# Mutational analysis of a nanobody against a DUF2442 domain-containing protein

A loop phenylalanine, next to a histidine, marks the site studied here on a DUF2442 domain-containing protein from Coriobacteriia. All structures and outcomes are computational predictions, untested by experiment.

Target sequence: MEFEYVPAVVQAVAGPNKTVFAYFSDGKITQIDIKPKISRGGVFAALEDDSFFANALTVLNGTVAWDVSGHFDPSNCIDVDPYVVYEAPIAADPLVDAAA

Starting nanobody: QVQLVESGGGLVQAGDSLRLSCAASGRTFRINAMGWFRQAPGKERERVASIRWSDGDTDYADSVKGRFTISRDNAKRTLYLQMNTLKPEDTAVYYCAARIYGLGTYWGQGTQVTVSS

A model of the two together, with the target as the first chain:
Amino acid sequence: MEFEYVPAVVQAVAGPNKTVFAYFSDGKITQIDIKPKISRGGVFAALEDDSFFANALTVLNGTVAWDVSGHFDPSNCIDVDPYVVYEAPIAADPLVDAAA
Amino acid sequence: QVQLVESGGGLVQAGDSLRLSCAASGRTFRINAMGWFRQAPGKERERVASIRWSDGDTDYADSVKGRFTISRDNAKRTLYLQMNTLKPEDTAVYYCAARIYGLGTYWGQGTQVTVSS
């Protein structure tokens, strides 16, 4: 495991093709592809449902997560290691094209 | 930014009822879920009731089942907690929480509920 600090995710936006745009506290924006995790199955298999992928998406404990129960159960969520999210390809802000 | 404002707390007698309200306001946001939490002095904050915004599914702590009812008004972005048959052990500060799509969880400032015997 690499020994690096990681800024916190402060916003997550569902993107196309099972990707997520993650906004970090240091201003970095990355676009992580969730398809490999979905293909491995387990807890990530629930994300094959397009509606769940988009609608359960949240930020929890400083990272990209999906709220499985919808009842504020942080021990029952699907989340991604924030280090993995931070290392994903850098992306332009999908919410602000020229309107900043 | 999302702002949550609770109201309806107060001092009541055991056996009485109270209705708490929580209004969610702010710029553009989409609610994923809302809930009521409470914290008594010297105790950890605990979930009392929650409602999943997409389908209205509810869940309750065992200590309040049958006495408390969570409900919502989607048009007003308002969450309610009807508290019947109140007991002294229900005394706490009650907090409204909202999980917002893509932004995590926001909390209100709390409203005091005091139940005297």
């Amino acid at each position: 495991m690499e020994f690096e600090y990681v800024p916190a995710v402060v916003q997550a936006v569902a993107g196309p093709n099972k990707t997520v745009f993650a906004y970090f506290s240091d201003g970095k924006i990355t676009q992580i592809d969730i398809k490999p995790k979905i293909s491995r199955g387990g807890v990530f298999a629930a994300l094959e449902d397009d509606s769940f992928f988009a609608n359960a998406l949240t930020v929890l404990n400083g990272t990209v997560a999906w709220d499985v129960s919808g009842h504020f159960d942080p021990s029952n969520c699907i989340d991604v290691d924030p280090y993995v999210v931070y290392e994903a390809p850098i992306a332009a802000d999908p919410l602000v094209d020229a309107a900043a | 930014q999302v702002q949550l404002v609770e109201s309806g707390g107060g001092l009541v007698q055991a056996g009485d009822s109270l209705r708490l309200s929580c209004a969610a306001s702010g710029r553009t946001f989409r609610i994923n879920a809302m809930g009521w939490f409470r914290q008594a002095p010297g105790k950890e904050r605990e979930r009392v009731a929650s409602i999943r915004w997409s389908d209205g599914d509810t869940d309750y702590a065992d200590s309040v089942k049958g006495r408390f009812t969570i409900s919502r008004d989607n048009a007003k972005r308002t969450l309610y907690l009807q508290m019947n048959t109140l007991k002294p052990e229900d005394t706490a500060v009650y907090y409204c929480a909202a999980r917002i799509y893509g932004l995590g969880t926001y909390w209100g400032q709390g409203t005091q509920v005091t139940v005297s015997s």

Numbering is sequential along each chain, not an antibody scheme. Initially, the nanobody's Ala33, Phe37, Ser50, Ala97 and Arg99 surround target Phe72, CDR2 meets target His71, and CDR1 and CDR3 reach target Asn55. Each round mutates one nanobody residue in the parent sequence, the best design so far.

## Round 1: Tyr101→Ser

Tyr101 in CDR3 rests against target Asn55 and hydrogen-bonds to its backbone. With serine, predicted binding is stronger, and this becomes the parent sequence.

Ser101 also hydrogen-bonds to Asn55, and the pose shifts. Nanobody Asn32 and Arg99 gain contacts with Asn55, while Gly102 loses its backbone bonds to target Ala12 and Leu57. The smaller side chain may let the nanobody settle against this helix.

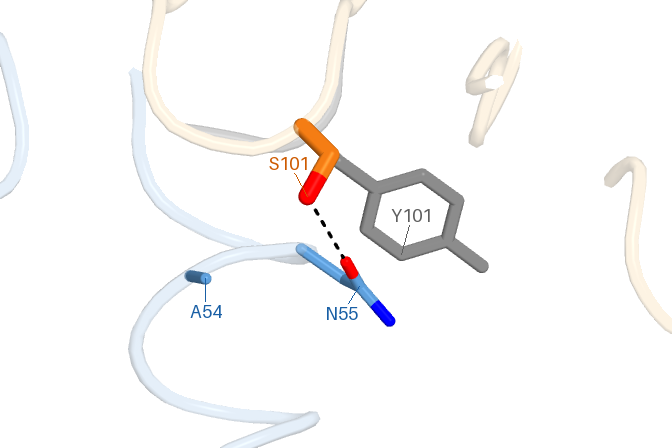
Tyr101→Ser near target Ala54 and Asn55, with the old binder laid onto the new pose (old side chain gray, new orange, target blue). Here and below, any dashes link polar atoms that lie close in one sampled model; the text follows the consensus of the predictions, so the two can differ.

## Round 2: Asn32→Leu

Asn32 in CDR1 lies against target Asn55. Leucine is predicted to impair binding severely and is rejected.

The model cannot place this variant reliably. A purely nonpolar side chain may be a poor neighbor for the target's amide.

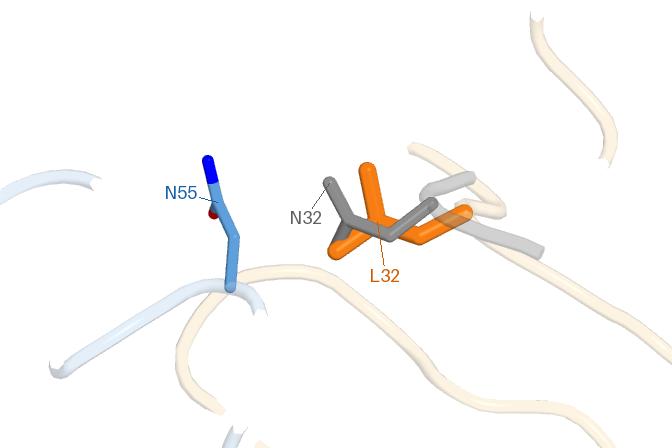
Asn32→Leu beside target Asn55.

## Round 3: Ala33→Leu

Ala33 in CDR1 touches the ring of target Phe72. Predicted binding is weaker with leucine, so alanine stays.

Leu33 reaches target Gly70 and His71 as well as Phe72. The extra bulk probably crowds the loop despite touching more of it.

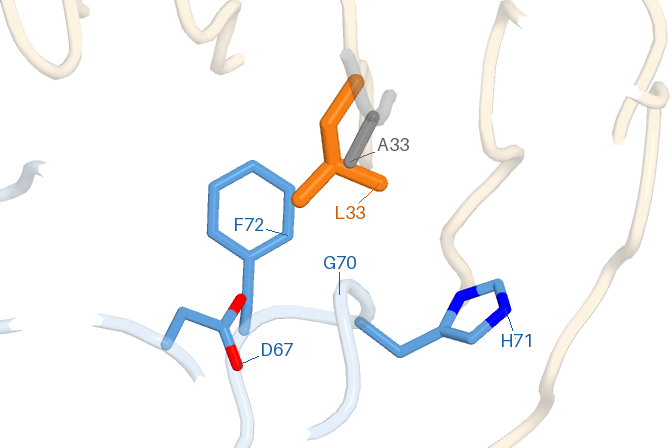
Ala33→Leu with target Asp67, Gly70, His71 and Phe72.

## Round 4: Arg99→Phe

Arg99 in CDR3 forms a salt bridge with target Asp67, hydrogen-bonds to the Asn55 backbone, and contacts Ala56, Thr58 and Phe72. Phenylalanine is predicted to be very harmful and is discarded.

No dependable pose emerges. An aromatic ring supplies neither charge nor hydrogen-bond donors, which likely explains the loss.

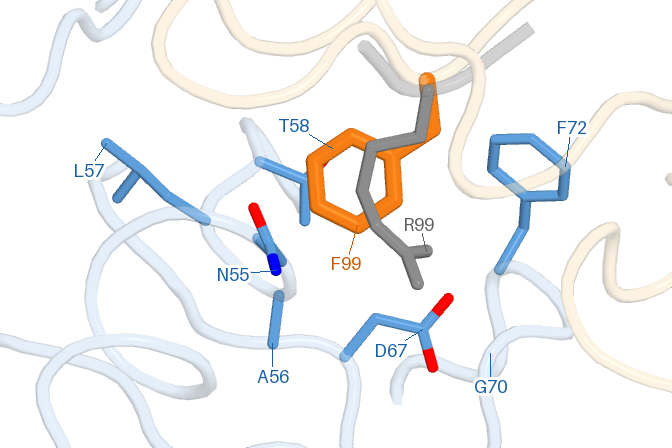
Arg99→Phe among target residues including Asn55, Asp67 and Phe72.

## Round 5: Asp59→Ser

Asp59 in CDR2 sits against target His71. The mutation is predicted to be harmless but offers no gain, and the parent sequence stands.

Serine keeps the contact, suggesting that negative charge is dispensable here.

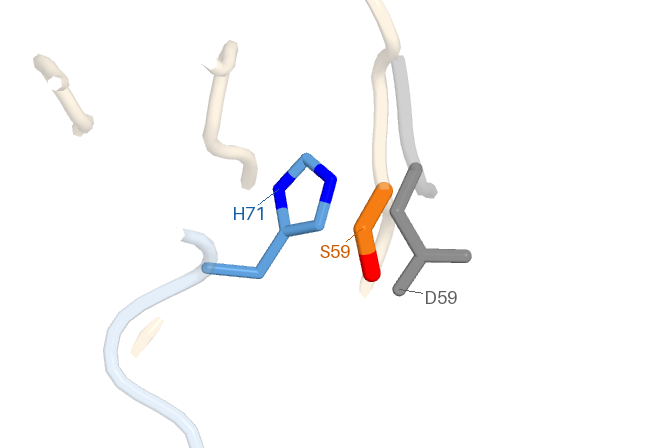
Asp59→Ser next to target His71.

## Round 6: Asp57→Glu

Asp57 in CDR2 hydrogen-bonds to target His71. Predicted binding is about the same with glutamate, which is not adopted.

The longer side chain only grazes His71, so the original bond appears to contribute little.

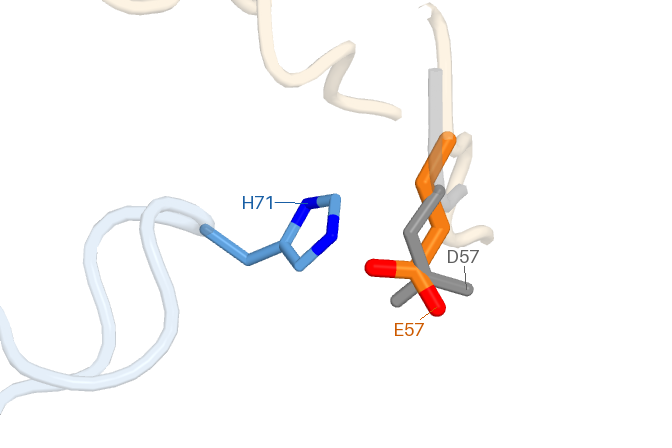
Asp57→Glu near target His71.

## Round 7: Arg52→Ile

Arg52 in CDR2 hydrogen-bonds to the backbone of target Ser69. Isoleucine is predicted to strengthen binding greatly and enters the parent sequence.

Ile52 lies against target Gly70 and His71. Nanobody Arg99 gains contact with Gly70, including a backbone hydrogen bond, and packs less against Asp67 while keeping the salt bridge. A compact hydrophobic group may cover this loop better than a flexible, charged one.

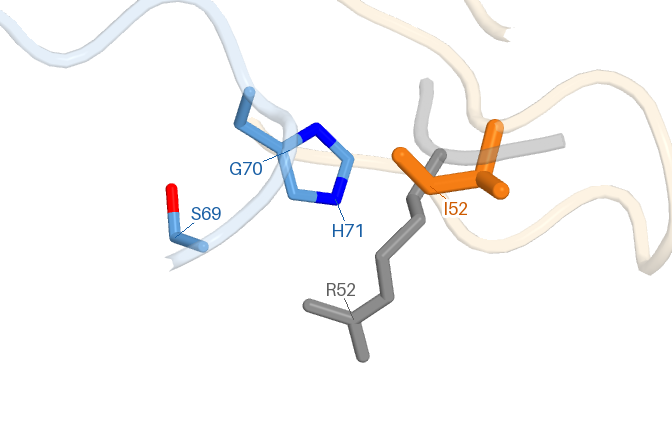
Arg52→Ile with target Ser69, Gly70 and His71.

## Round 8: Arg99→Lys

Arg99 now hydrogen-bonds to the backbones of target Asn55 and Gly70, pairs with Asp67, and touches Ala56 and Phe72. Lysine makes predicted binding much weaker, so arginine remains.

Lys99 preserves the salt bridge and the Ala56 and Phe72 contacts but loses the backbone bonds. Charge alone seems insufficient: arginine's broad guanidinium group can engage several partners at once.

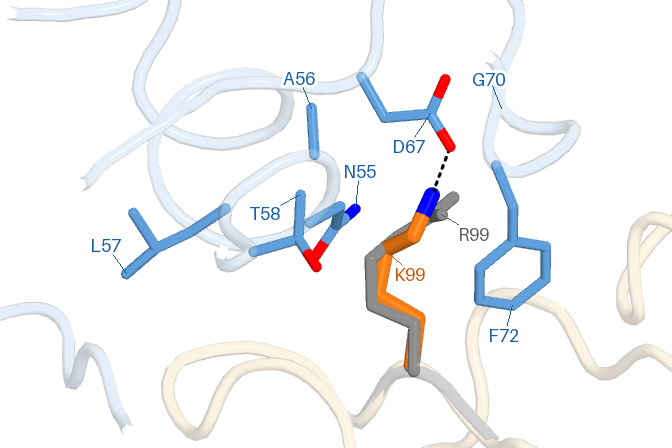
Arg99→Lys among target residues including Asn55, Asp67, Gly70 and Phe72.

## Round 9: Gly104→Ile

Gly104 in CDR3 makes only faint contact with target Ala12, Leu57 and Thr58. Isoleucine is predicted to weaken binding sharply and is dropped.

The variant's pose is uncertain. There may be no room for a branched side chain against these strands, or CDR3 may need glycine's backbone flexibility.

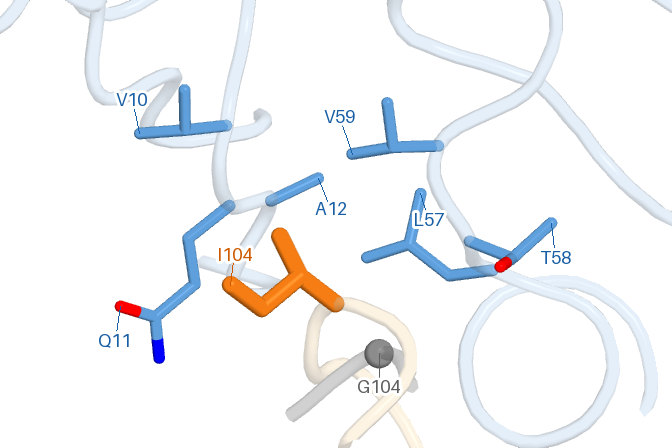
Gly104→Ile, laid onto the earlier design's pose, near target residues including Ala12, Leu57 and Thr58.

## Round 10: Asn32→His

Asn32 still rests on target Asn55. Histidine is predicted to improve binding and is carried forward.

His32 keeps that contact, and nanobody Ala97 gains one with target Phe72. Arg99 trades its backbone bonds and Gly70 contact for packing against target Asn55 and a hydrogen bond to target Thr58, so its exact partners can evidently vary. The imidazole may help by offering a flat surface that remains polar.

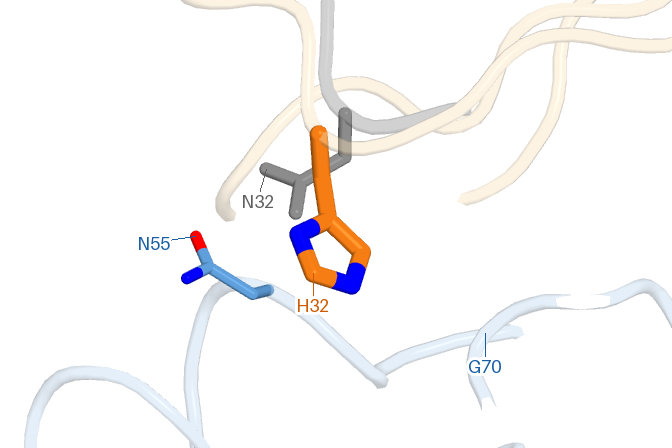
Asn32→His with target Asn55 and Gly70.

## Round 11: Leu103→Met

Leu103 in CDR3 contacts target Val13. Methionine leaves predicted binding essentially unchanged and is not retained.

Met103 touches target Leu95 instead, apparently exchanging one hydrophobic contact for a comparable one.

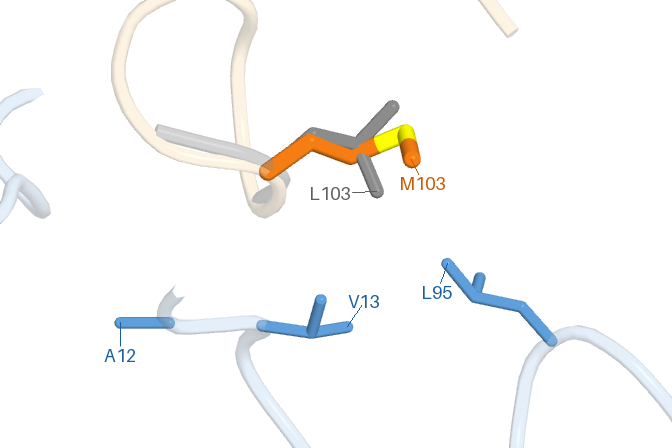
Leu103→Met with target Ala12, Val13 and Leu95.

## Round 12: Ser54→Asp

Ser54 in CDR2 has no persistent contact with the target. The mutation is predicted to be neutral, and serine stays.

Aspartate makes no lasting contact either, consistent with a position outside the interface.

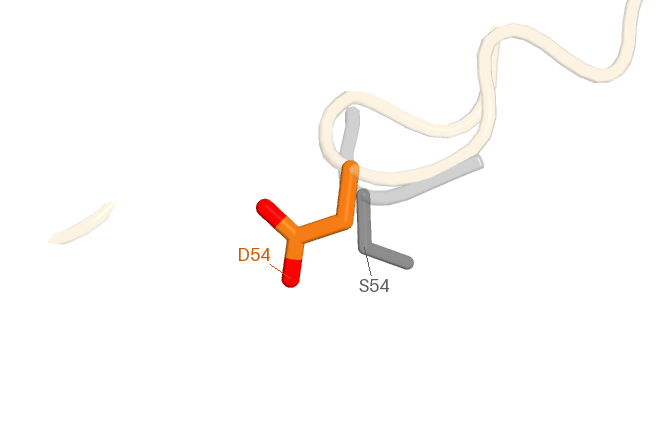
Ser54→Asp, with no target residue close enough to draw.

## Round 13: Thr58→Asn

The nanobody's Thr58, in CDR2, just brushes target His71. Predicted binding hardly changes, and the parent sequence is kept.

Asparagine is equally peripheral, which probably explains the tolerance.

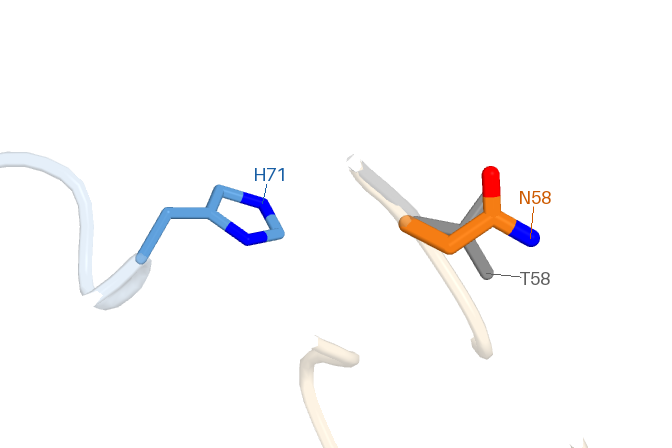
Nanobody Thr58→Asn near target His71.

## Round 14: Ser50→Leu

Ser50 in CDR2 hydrogen-bonds to target His71 and touches Phe72. With leucine, predicted binding is far weaker, and the mutation is rejected.

Leu50 contacts both rings but cannot form the hydrogen bond. Nanobody Ile52 loses its hold on target Gly70 and His71, and Asp57 its bond to His71, suggesting that the bulk pushes the loop away from CDR2.

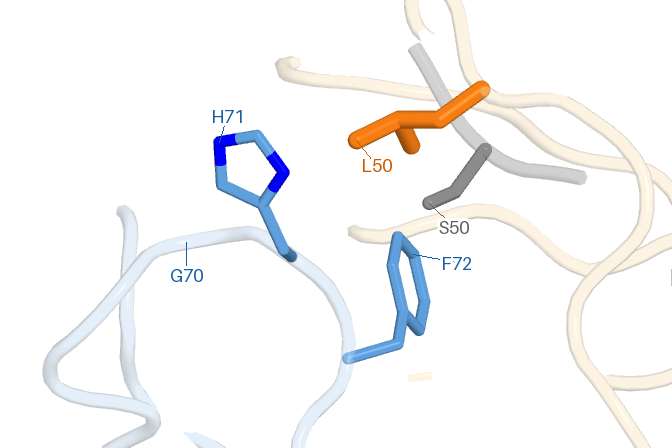
Ser50→Leu with target Gly70, His71 and Phe72.

## Round 15: His32→Leu

His32 lies against target Asn55. Leucine is predicted to be very harmful, so histidine is retained.

Leu32 still touches Asn55, but nanobody Arg99 loses its packing against target Asn55 and Asp67 and its bond to target Thr58. Together with round 2, this suggests that a polar residue here helps position Arg99.

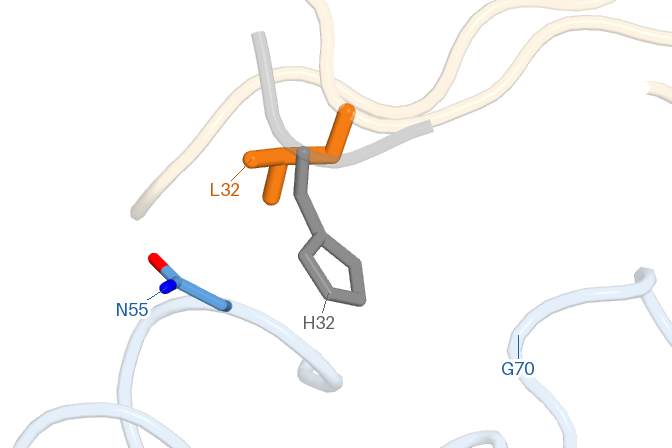
His32→Leu with target Asn55 and Gly70.

## Round 16: Ser101→Ala

Ser101 touches target Asn55 and hydrogen-bonds to it. Alanine is predicted to impair binding and is not kept.

Ala101 preserves the contact without the bond. Nanobody Arg30 gains a bond to Asn55 but apparently does not compensate. Given the tyrosine result, the position seems to favor both small size and a hydroxyl.

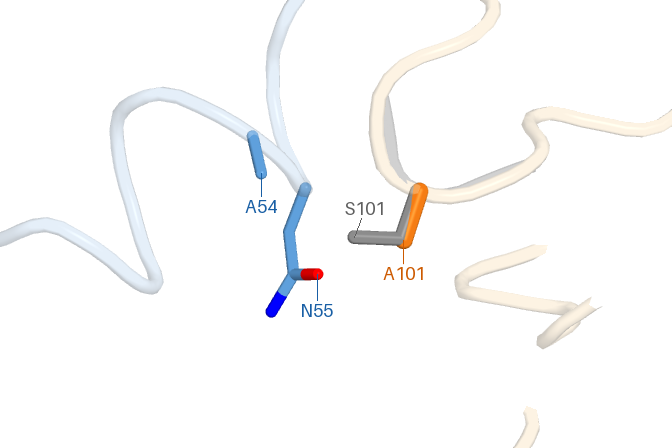
Ser101→Ala with target Ala54 and Asn55.

## Final design

The best design carries Asn32→His/Arg52→Ile/Tyr101→Ser. Its interface is modelled with confidence, and predicted binding is much stronger than at the start.

Final sequence: QVQLVESGGGLVQAGDSLRLSCAASGRTFRIHAMGWFRQAPGKERERVASIIWSDGDTDYADSVKGRFTISRDNAKRTLYLQMNTLKPEDTAVYYCAARISGLGTYWGQGTQVTVSS

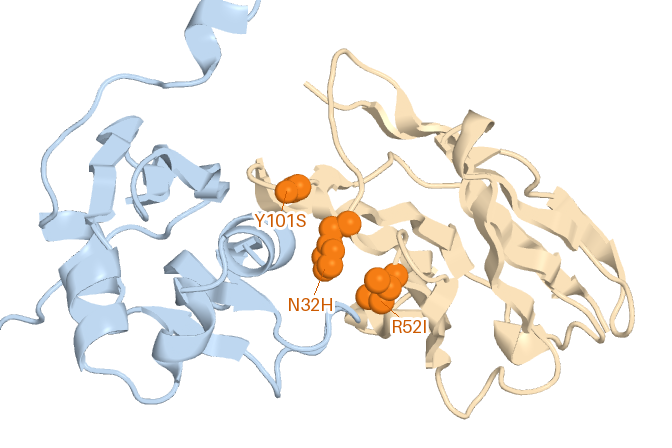
The final complex, with the target pale blue, the nanobody pale orange and the mutated side chains as orange spheres.

## What the predictions favor

At the target's Gly70–His71–Phe72 loop, the predictions favor a hydrophobic isoleucine at nanobody position 52, a small hydrogen-bonding serine at 50 and a small alanine at 33. Nanobody Phe37 and Ala97, neither varied, complete the surroundings of Phe72.

Arginine is preferred at nanobody position 99, where it links target Asp67, Thr58, Asn55 and Phe72. Target Asn55 is best matched by polar neighbors, histidine at 32 and serine at 101. Glycine remains preferred at 104, in a stretch of CDR3 where Gly102 bonds to the backbones of target Ala14 and Ala54. Nanobody positions 54, 57, 58, 59 and 103 tolerate the substitutions tried without predicted benefit.

The changes to avoid are added bulk at 33, 50 or 104, leucine at 32, loss of the hydroxyl at 101, and replacement of Arg99, even by lysine.